Mutating an antibody Fv against an M15 family metallopeptidase

The target is an M15 family metallopeptidase from Oceanospirillales: MPYMFAGRSLLRMQGVHPILTQCATEALERSHYDMTIPWMGGCRTPEQQKEIFDRGASKADGVEKISNHQTGMALDIEPVGYNAKEPDRKYLASARNHFAQQMFNAFADMKARGNVPAGMSLHWGGLWGSTGWDKPHWELREQ

The starting template has a heavy chain (HC) and a light chain (LC), each numbered sequentially: VH: EVQLQESGAELMKPGASVKISCKATGYTSTEFDVEWIKQRPGHSLEWIGEIDADYDEVYYNEKVKGKVTFTADASSNTAYMQLSSLTSEDSAVYYCARKDASNIYWGQGTTLTVSS VL: DIELTQSPATLSVTPGDSVSLSCRASQSVNFLLHWYQQKSHESPRLLIKYANKSASGIPSRFSGSGSGTDFTLSINSVETEDFGVYFCQQVNGTPFTFGGGTKLDIK

Predicted complex (target, then binder):
Amino acid sequence: MPYMFAGRSLLRMQGVHPILTQCATEALERSHYDMTIPWMGGCRTPEQQKEIFDRGASKADGVEKISNHQTGMALDIEPVGYNAKEPDRKYLASARNHFAQQMFNAFADMKARGNVPAGMSLHWGGLWGSTGWDKPHWELREQ
Amino acid sequence: EVQLQESGAELMKPGASVKISCKATGYTSTEFDVEWIKQRPGHSLEWIGEIDADYDEVYYNEKVKGKVTFTADASSNTAYMQLSSLTSEDSAVYYCARKDASNIYWGQGTTLTVSS
Amino acid sequence: DIELTQSPATLSVTPGDSVSLSCRASQSVNFLLHWYQQKSHESPRLLIKYANKSASGIPSRFSGSGSGTDFTLSINSVETEDFGVYFCQQVNGTPFTFGGGTKLDIK
């Protein structure tokens, strides 16, 4: 059964790069897990980025170091229910890993259709460092 | 089965206020996000706005600022829209809509009639 | 606000005809456009999501196409239950506006 993003996620995707939003919606259609854009998971103002920096949730302060969320080149995506009172780490890991496979598959299919500019690549924060320290995070990079 | 049940039809006088409810049953999603849509007789649909009850955030169409207020009660899985200072231009059918899984479900509509 | 212009306003057809309904946006909405059907005295029903993806339980005679500013809803071999009004909605930017609708009438 193909999932779709709720209105709250559509609101949060405003200003995000069309290739990234298309990739996310195509990945969600293939996903066995329902997914959502968490609060502040889309485009951010400098003020919102500063708030996240002050909590220690980002290395970018929004002014001197610009987050890819501020340019529309990043999007956070989480399983529906990710912030439940009783966290299920096995469920979250399974959902995130499964969705990541769908994201890369969708991106590859988009490339095969000619929908992705040459030199543009998709990156997942779940592969960063030895631990995958930014598991919700997705971003586009050029060149 | 997923259902959105709205409160019943309202006949109101100009200047009054009314509160329309939208109760969800049968939902599998934990996301509490409700949109409100207006349809005047013989007219198209007009997006009024949205409440994200999980984060206590509301988004209003600029055209309805000061007219509507959204609230929600998570314990009863019910969203509310209050309209104030009613005029004949507020006479319409009001829908709530909510996503669950692969679909957008709509309430049955609440008919509001404002007459002197 | 992003304006959606639907044409024609009314389309009269005989069951069995194939038809196309147009929705044009005042600026690009990418693929973020939904189509709804509203029968007389009923709530809208989601037909097509994201320009070209069928919603759950929608007959295969309904299809959507387009991206950017020009979108089409196609109904292949109209059935009597298809008569009603069809609306497009963009979900690219708030307010998430609707088109004026196309009424599909029996000829």

All structures, and all effects of mutations on binding, are computed rather than measured.

1. HC E31→D shortens a CDR-H1 acid that salt-bridges to target R8, hydrogen-bonds to T36, touches V80 and lies near the like-charged D34. Against the template, the variant ties on predicted affinity and is not kept. Aspartate retains the R8 and V80 contacts but leaves both T36 and D34, so a lost hydrogen bond may offset reduced repulsion.

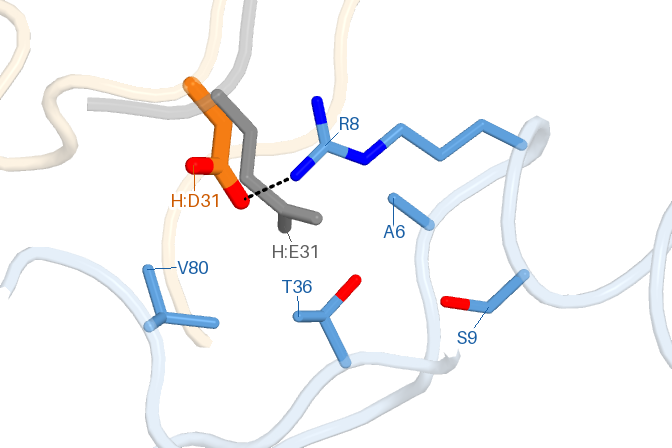
HC E31→D near target R8, T36 and V80, with the old side chain gray, the new one orange and target residues blue. Each close-up shows one of several predicted models, with close polar atoms joined by dashes; a bond that most other predictions lack is treated as absent in the text.

2. HC D52→E alters a CDR-H2 acid paired with target R8 and R12, while HC K99→F replaces a CDR-H3 lysine that contacts target M4 and A6 and salt-bridges to D34. With both, the modelled complex seems about as tightly bound, and the template stays. Glutamate keeps only the R12 salt bridge, and phenylalanine rests against A6, G7 and L10. New packing may compensate for the lost polar bonds.

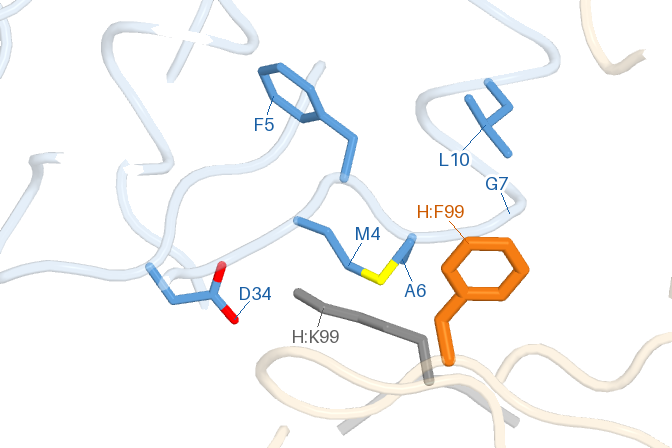
HC K99→F with target M4, A6, G7, L10 and D34.

3. HC S102→V changes a CDR-H3 serine lying against target M1. Variant versus template: roughly equivalent in predicted binding, so serine stays. Valine also reaches P2 and Y3, but extra contact with the end of the target chain apparently adds little.

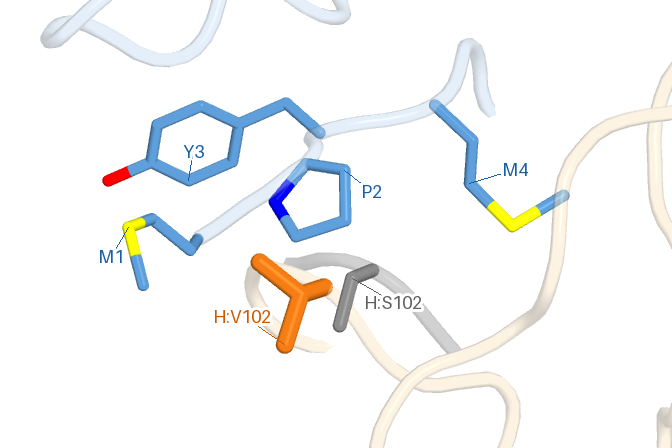
HC S102→V beside target M1, P2, Y3 and M4.

4. HC D33→Y replaces a CDR-H1 acid that hydrogen-bonds to the backbone of target R8. It comes with LC T94→K in CDR-L3, where threonine touches target L11 and bonds through its backbone to Q14. The pair is a large predicted loss for binding and is dropped. The complex cannot be modelled reliably, so no new contacts explain the result. Either larger side chain might crowd the interface.

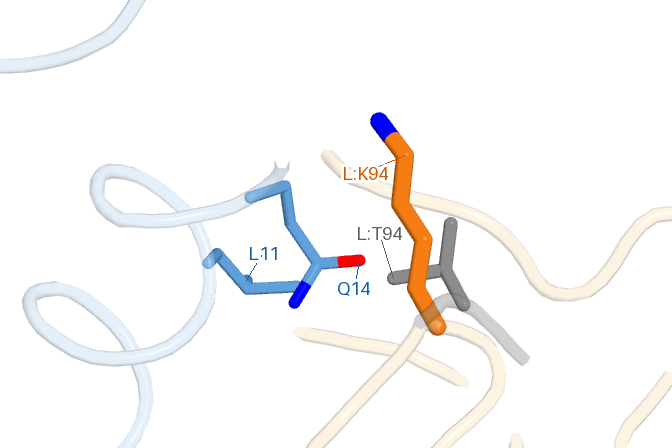
LC T94→K with target L11 and Q14.

5. The binder is altered by HC D33→E alone, lengthening the acid that touches target R8 and bonds to its backbone. Its predicted grip stays much as it was, and the template is unchanged. Glutamate still lies against R8 but lacks the hydrogen bond, suggesting that this bond is dispensable here.

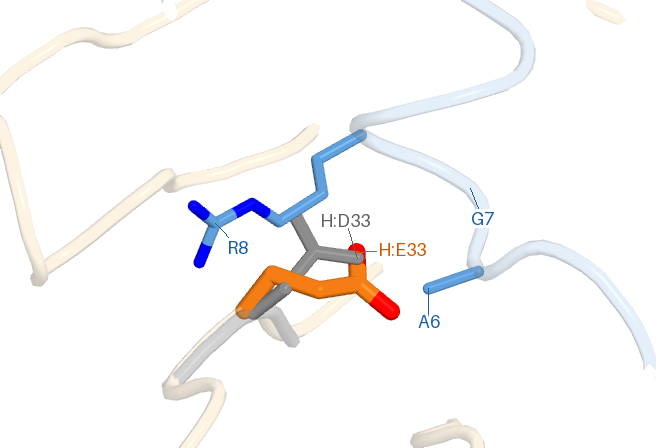
HC D33→E beside target A6, G7 and R8.

6. LC G93→K adds a side chain to a CDR-L3 position that only grazes target Q14. As a result, predicted affinity is gained, and the variant becomes the template. Lysine also makes only glancing contact with Q14, so direct contacts do not explain the gain. An effect on loop shape or overall charge is possible.

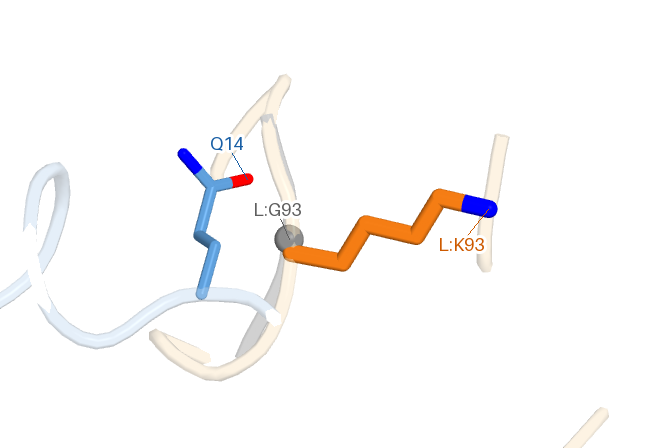
LC G93→K near target Q14.

7. HC D54→E extends a CDR-H2 acid paired with target R8, and LC F96→Y adds a hydroxyl to a CDR-L3 ring resting on target L10 and L11. Against the template, this variant loses on predicted affinity and is set aside. Glutamate keeps the salt bridge and adds a hydrogen bond to target N83. Tyrosine bonds to the L11 backbone but leaves L10. A hydroxyl may suit this leucine patch poorly, though neither mutation is tested alone.

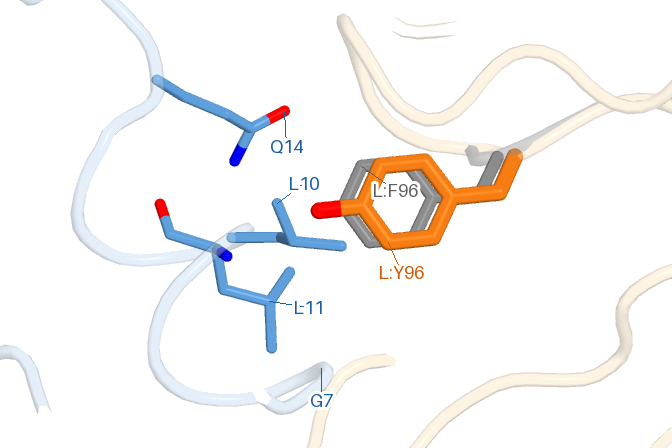
LC F96→Y with target G7, L10, L11 and Q14.

8. LC F96→S removes the ring that covers target L10 and L11. With this mutation, the modelled complex seems far more loosely bound, so phenylalanine stays. Serine makes no lasting contact, and nearby LC T94 stops packing against target Q14. The leucines probably need a large hydrophobic partner.

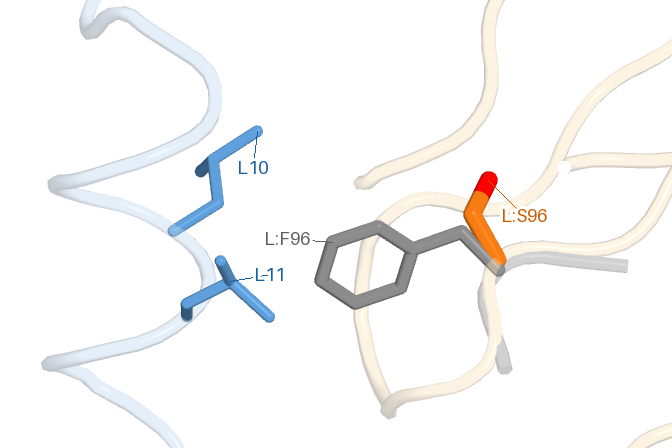
LC F96→S beside target L10 and L11.

9. HC D52→L removes the acid paired with target R8 and R12, while LC F96→W enlarges the ring on target L10 and L11. The pair versus the template: stronger in predicted binding, and both are carried forward. Leucine lies against R8 and L11, tryptophan spans L10, L11 and Q14, and HC D33 gains a salt bridge to R8. Broader nonpolar coverage of this helix plausibly helps, but the credit cannot be divided.

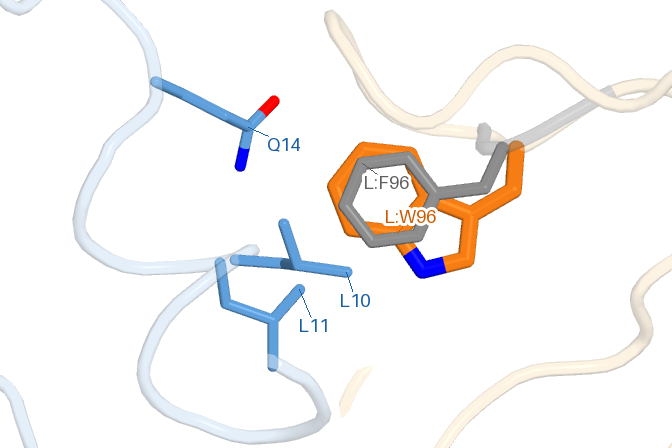
LC F96→W with target L10, L11 and Q14.

10. HC L52→E puts an acid where leucine touches target R8 and L11, and LC H34→I replaces a CDR-L1 histidine that just brushes target M4. The pair is predicted to be about binding-neutral and is not adopted. Glutamate touches R8 and salt-bridges to R12, while isoleucine finds no stable contact. HC position 52 may be able to trade nonpolar packing for charge pairing.

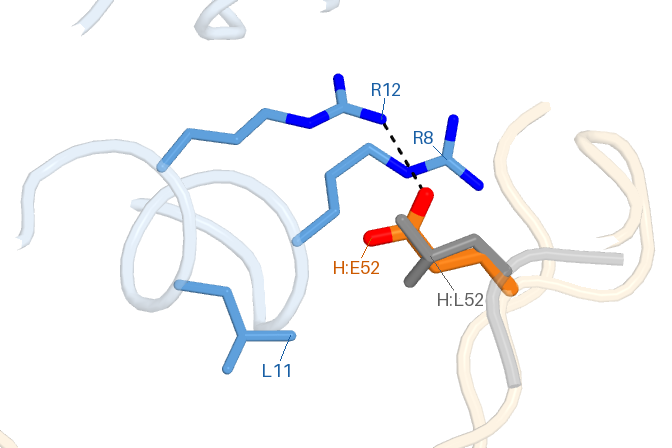
HC L52→E near target R8, L11 and R12.

11. The binder is altered by HC D33→E, at the acid contacting target G7 and R8, and by LC F31→R, at a CDR-L1 ring lying across target T21, Q22 and T25. Its predicted grip is greatly loosened, and the template stands. Glutamate keeps the R8 backbone bond but loses the salt bridge, as does HC D54, and the new arginine touches only Q22. Because HC D33→E is tolerated in step 5, losing the ring is the likelier cause, although the template has since changed.

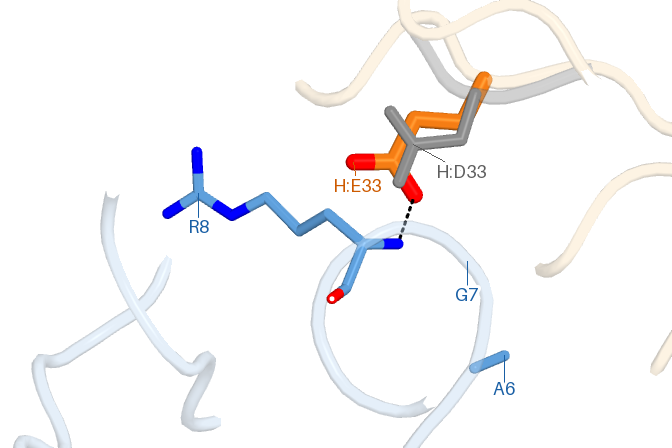
HC D33→E with target A6, G7 and R8.

12. HC A101→I enlarges a CDR-H3 residue touching target Y3, and LC W96→S removes the ring on target L10, L11 and Q14. As a result, much predicted affinity is lost, and neither is kept. Isoleucine retains Y3 and adds a backbone-to-backbone hydrogen bond with M4, but serine holds no steady contact. As in step 8, uncovering the leucines probably drives the loss.

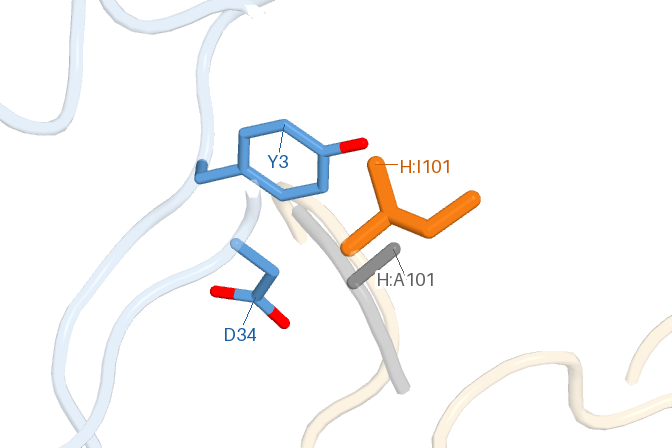
HC A101→I near target Y3 and D34.

13. HC D100→H changes a CDR-H3 acid with no stable target contact, while LC F31→Y adds a hydroxyl to the ring on target T21, Q22 and T25. Against the template, this variant wins on predicted affinity and takes its place. Tyrosine preserves the packing and adds hydrogen bonds to the T21 and T25 side chains and the T21 and Q22 backbone, which seems well suited to this polar helix face. Histidine makes no steady contact, yet neighboring HC A101 gains a backbone bond to target M4, so either mutation may contribute.

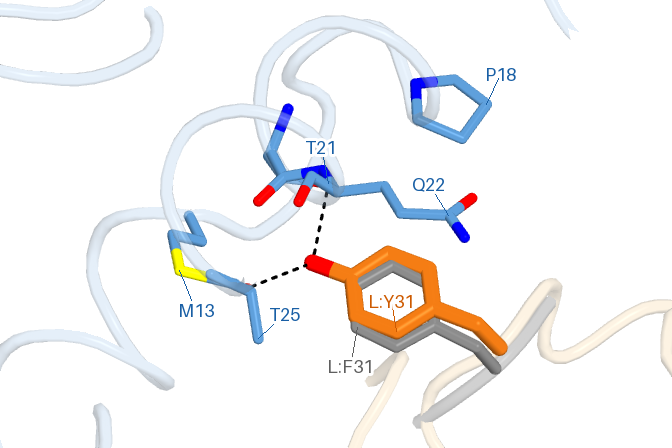
LC F31→Y with target P18, T21, Q22 and T25.

14. HC D33→G and HC D54→I remove acids that each salt-bridge to target R8. With both, the modelled complex seems more loosely bound, and the acids stay. Glycine has no persistent contact, isoleucine only skims target G81, and HC E31 no longer packs against R8. Thinning the acidic cluster around this arginine is the likely cost.

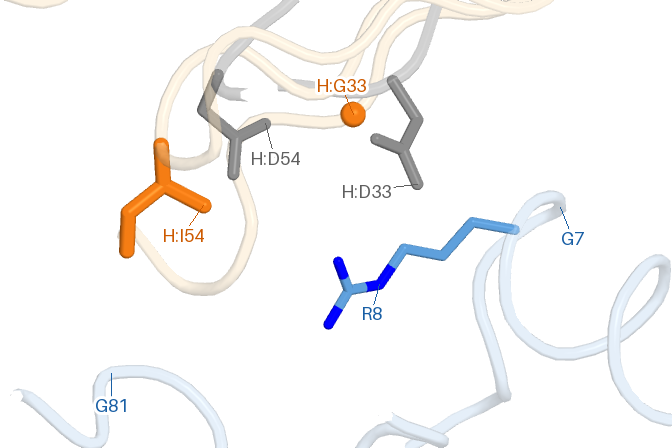
HC D33→G and HC D54→I near target G7, R8 and G81.

15. HC D33→L replaces the acid on target G7 and R8. LC Y50→M replaces a CDR-L2 tyrosine that touches target M4 and T25 and hydrogen-bonds to the F5 backbone. The pair versus the template: far weaker in predicted binding, so it is discarded. Leucine contacts A6 and G7 but not R8, while methionine keeps M4 and T25 without the F5 bond. Nonpolar contact apparently cannot replace the polar bonds at one or both sites.

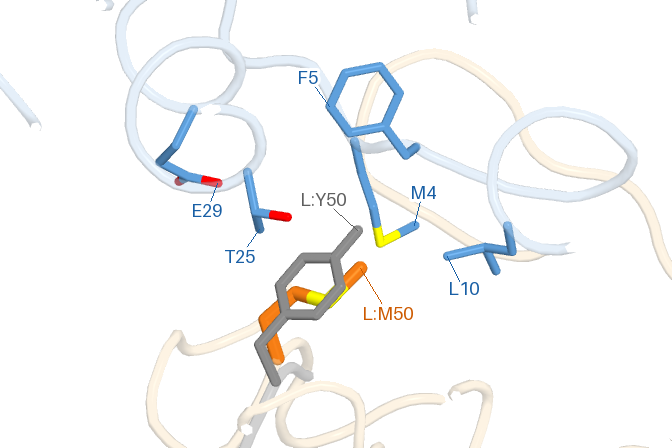
LC Y50→M with target M4, F5 and T25.

The best design overall comes from step 13 and is predicted to bind far better than the start. It carries HC D52→L, HC D100→H, LC F31→Y, LC G93→K and LC F96→W.

Its sequence is: VH: EVQLQESGAELMKPGASVKISCKATGYTSTEFDVEWIKQRPGHSLEWIGEILADYDEVYYNEKVKGKVTFTADASSNTAYMQLSSLTSEDSAVYYCARKHASNIYWGQGTTLTVSS VL: DIELTQSPATLSVTPGDSVSLSCRASQSVNYLLHWYQQKSHESPRLLIKYANKSASGIPSRFSGSGSGTDFTLSINSVETEDFGVYFCQQVNKTPWTFGGGTKLDIK

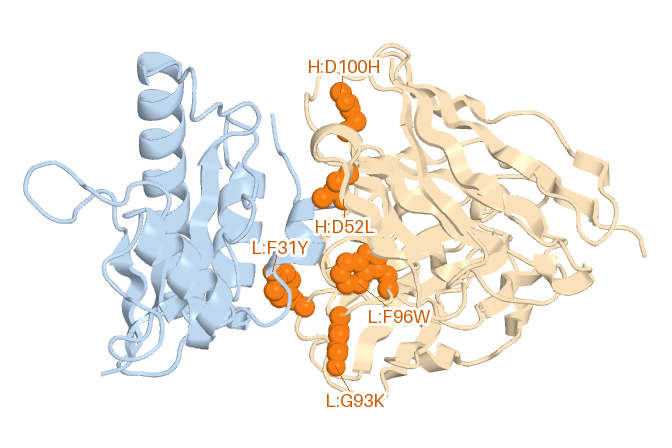
The whole final complex, with the target pale blue, the binder pale orange and side chains that differ from the start as orange spheres.

Against this target, the predictions favor acids around R8 and aromatic rings on the helical surfaces. HC E31, HC D33 and HC D54 pair with target R8, while HC E57 pairs with target R12. LC position 96 appears to need a large hydrophobic ring over target L10 and L11, with tryptophan in the best design. LC position 31 suits a ring that can also hydrogen-bond along target T21, Q22 and T25. Around target M4 and F5, LC Y50, HC K99 and HC A101 combine packing with bonds to the backbone. Lysine is favored at LC position 93, though its contacts do not show why.

The predictions argue most clearly against serine at LC position 96. Paired mutations also caution against tyrosine there, arginine at LC position 31, methionine at LC position 50 and stripping the acids from around target R8. HC positions 52 and 102 appear more forgiving.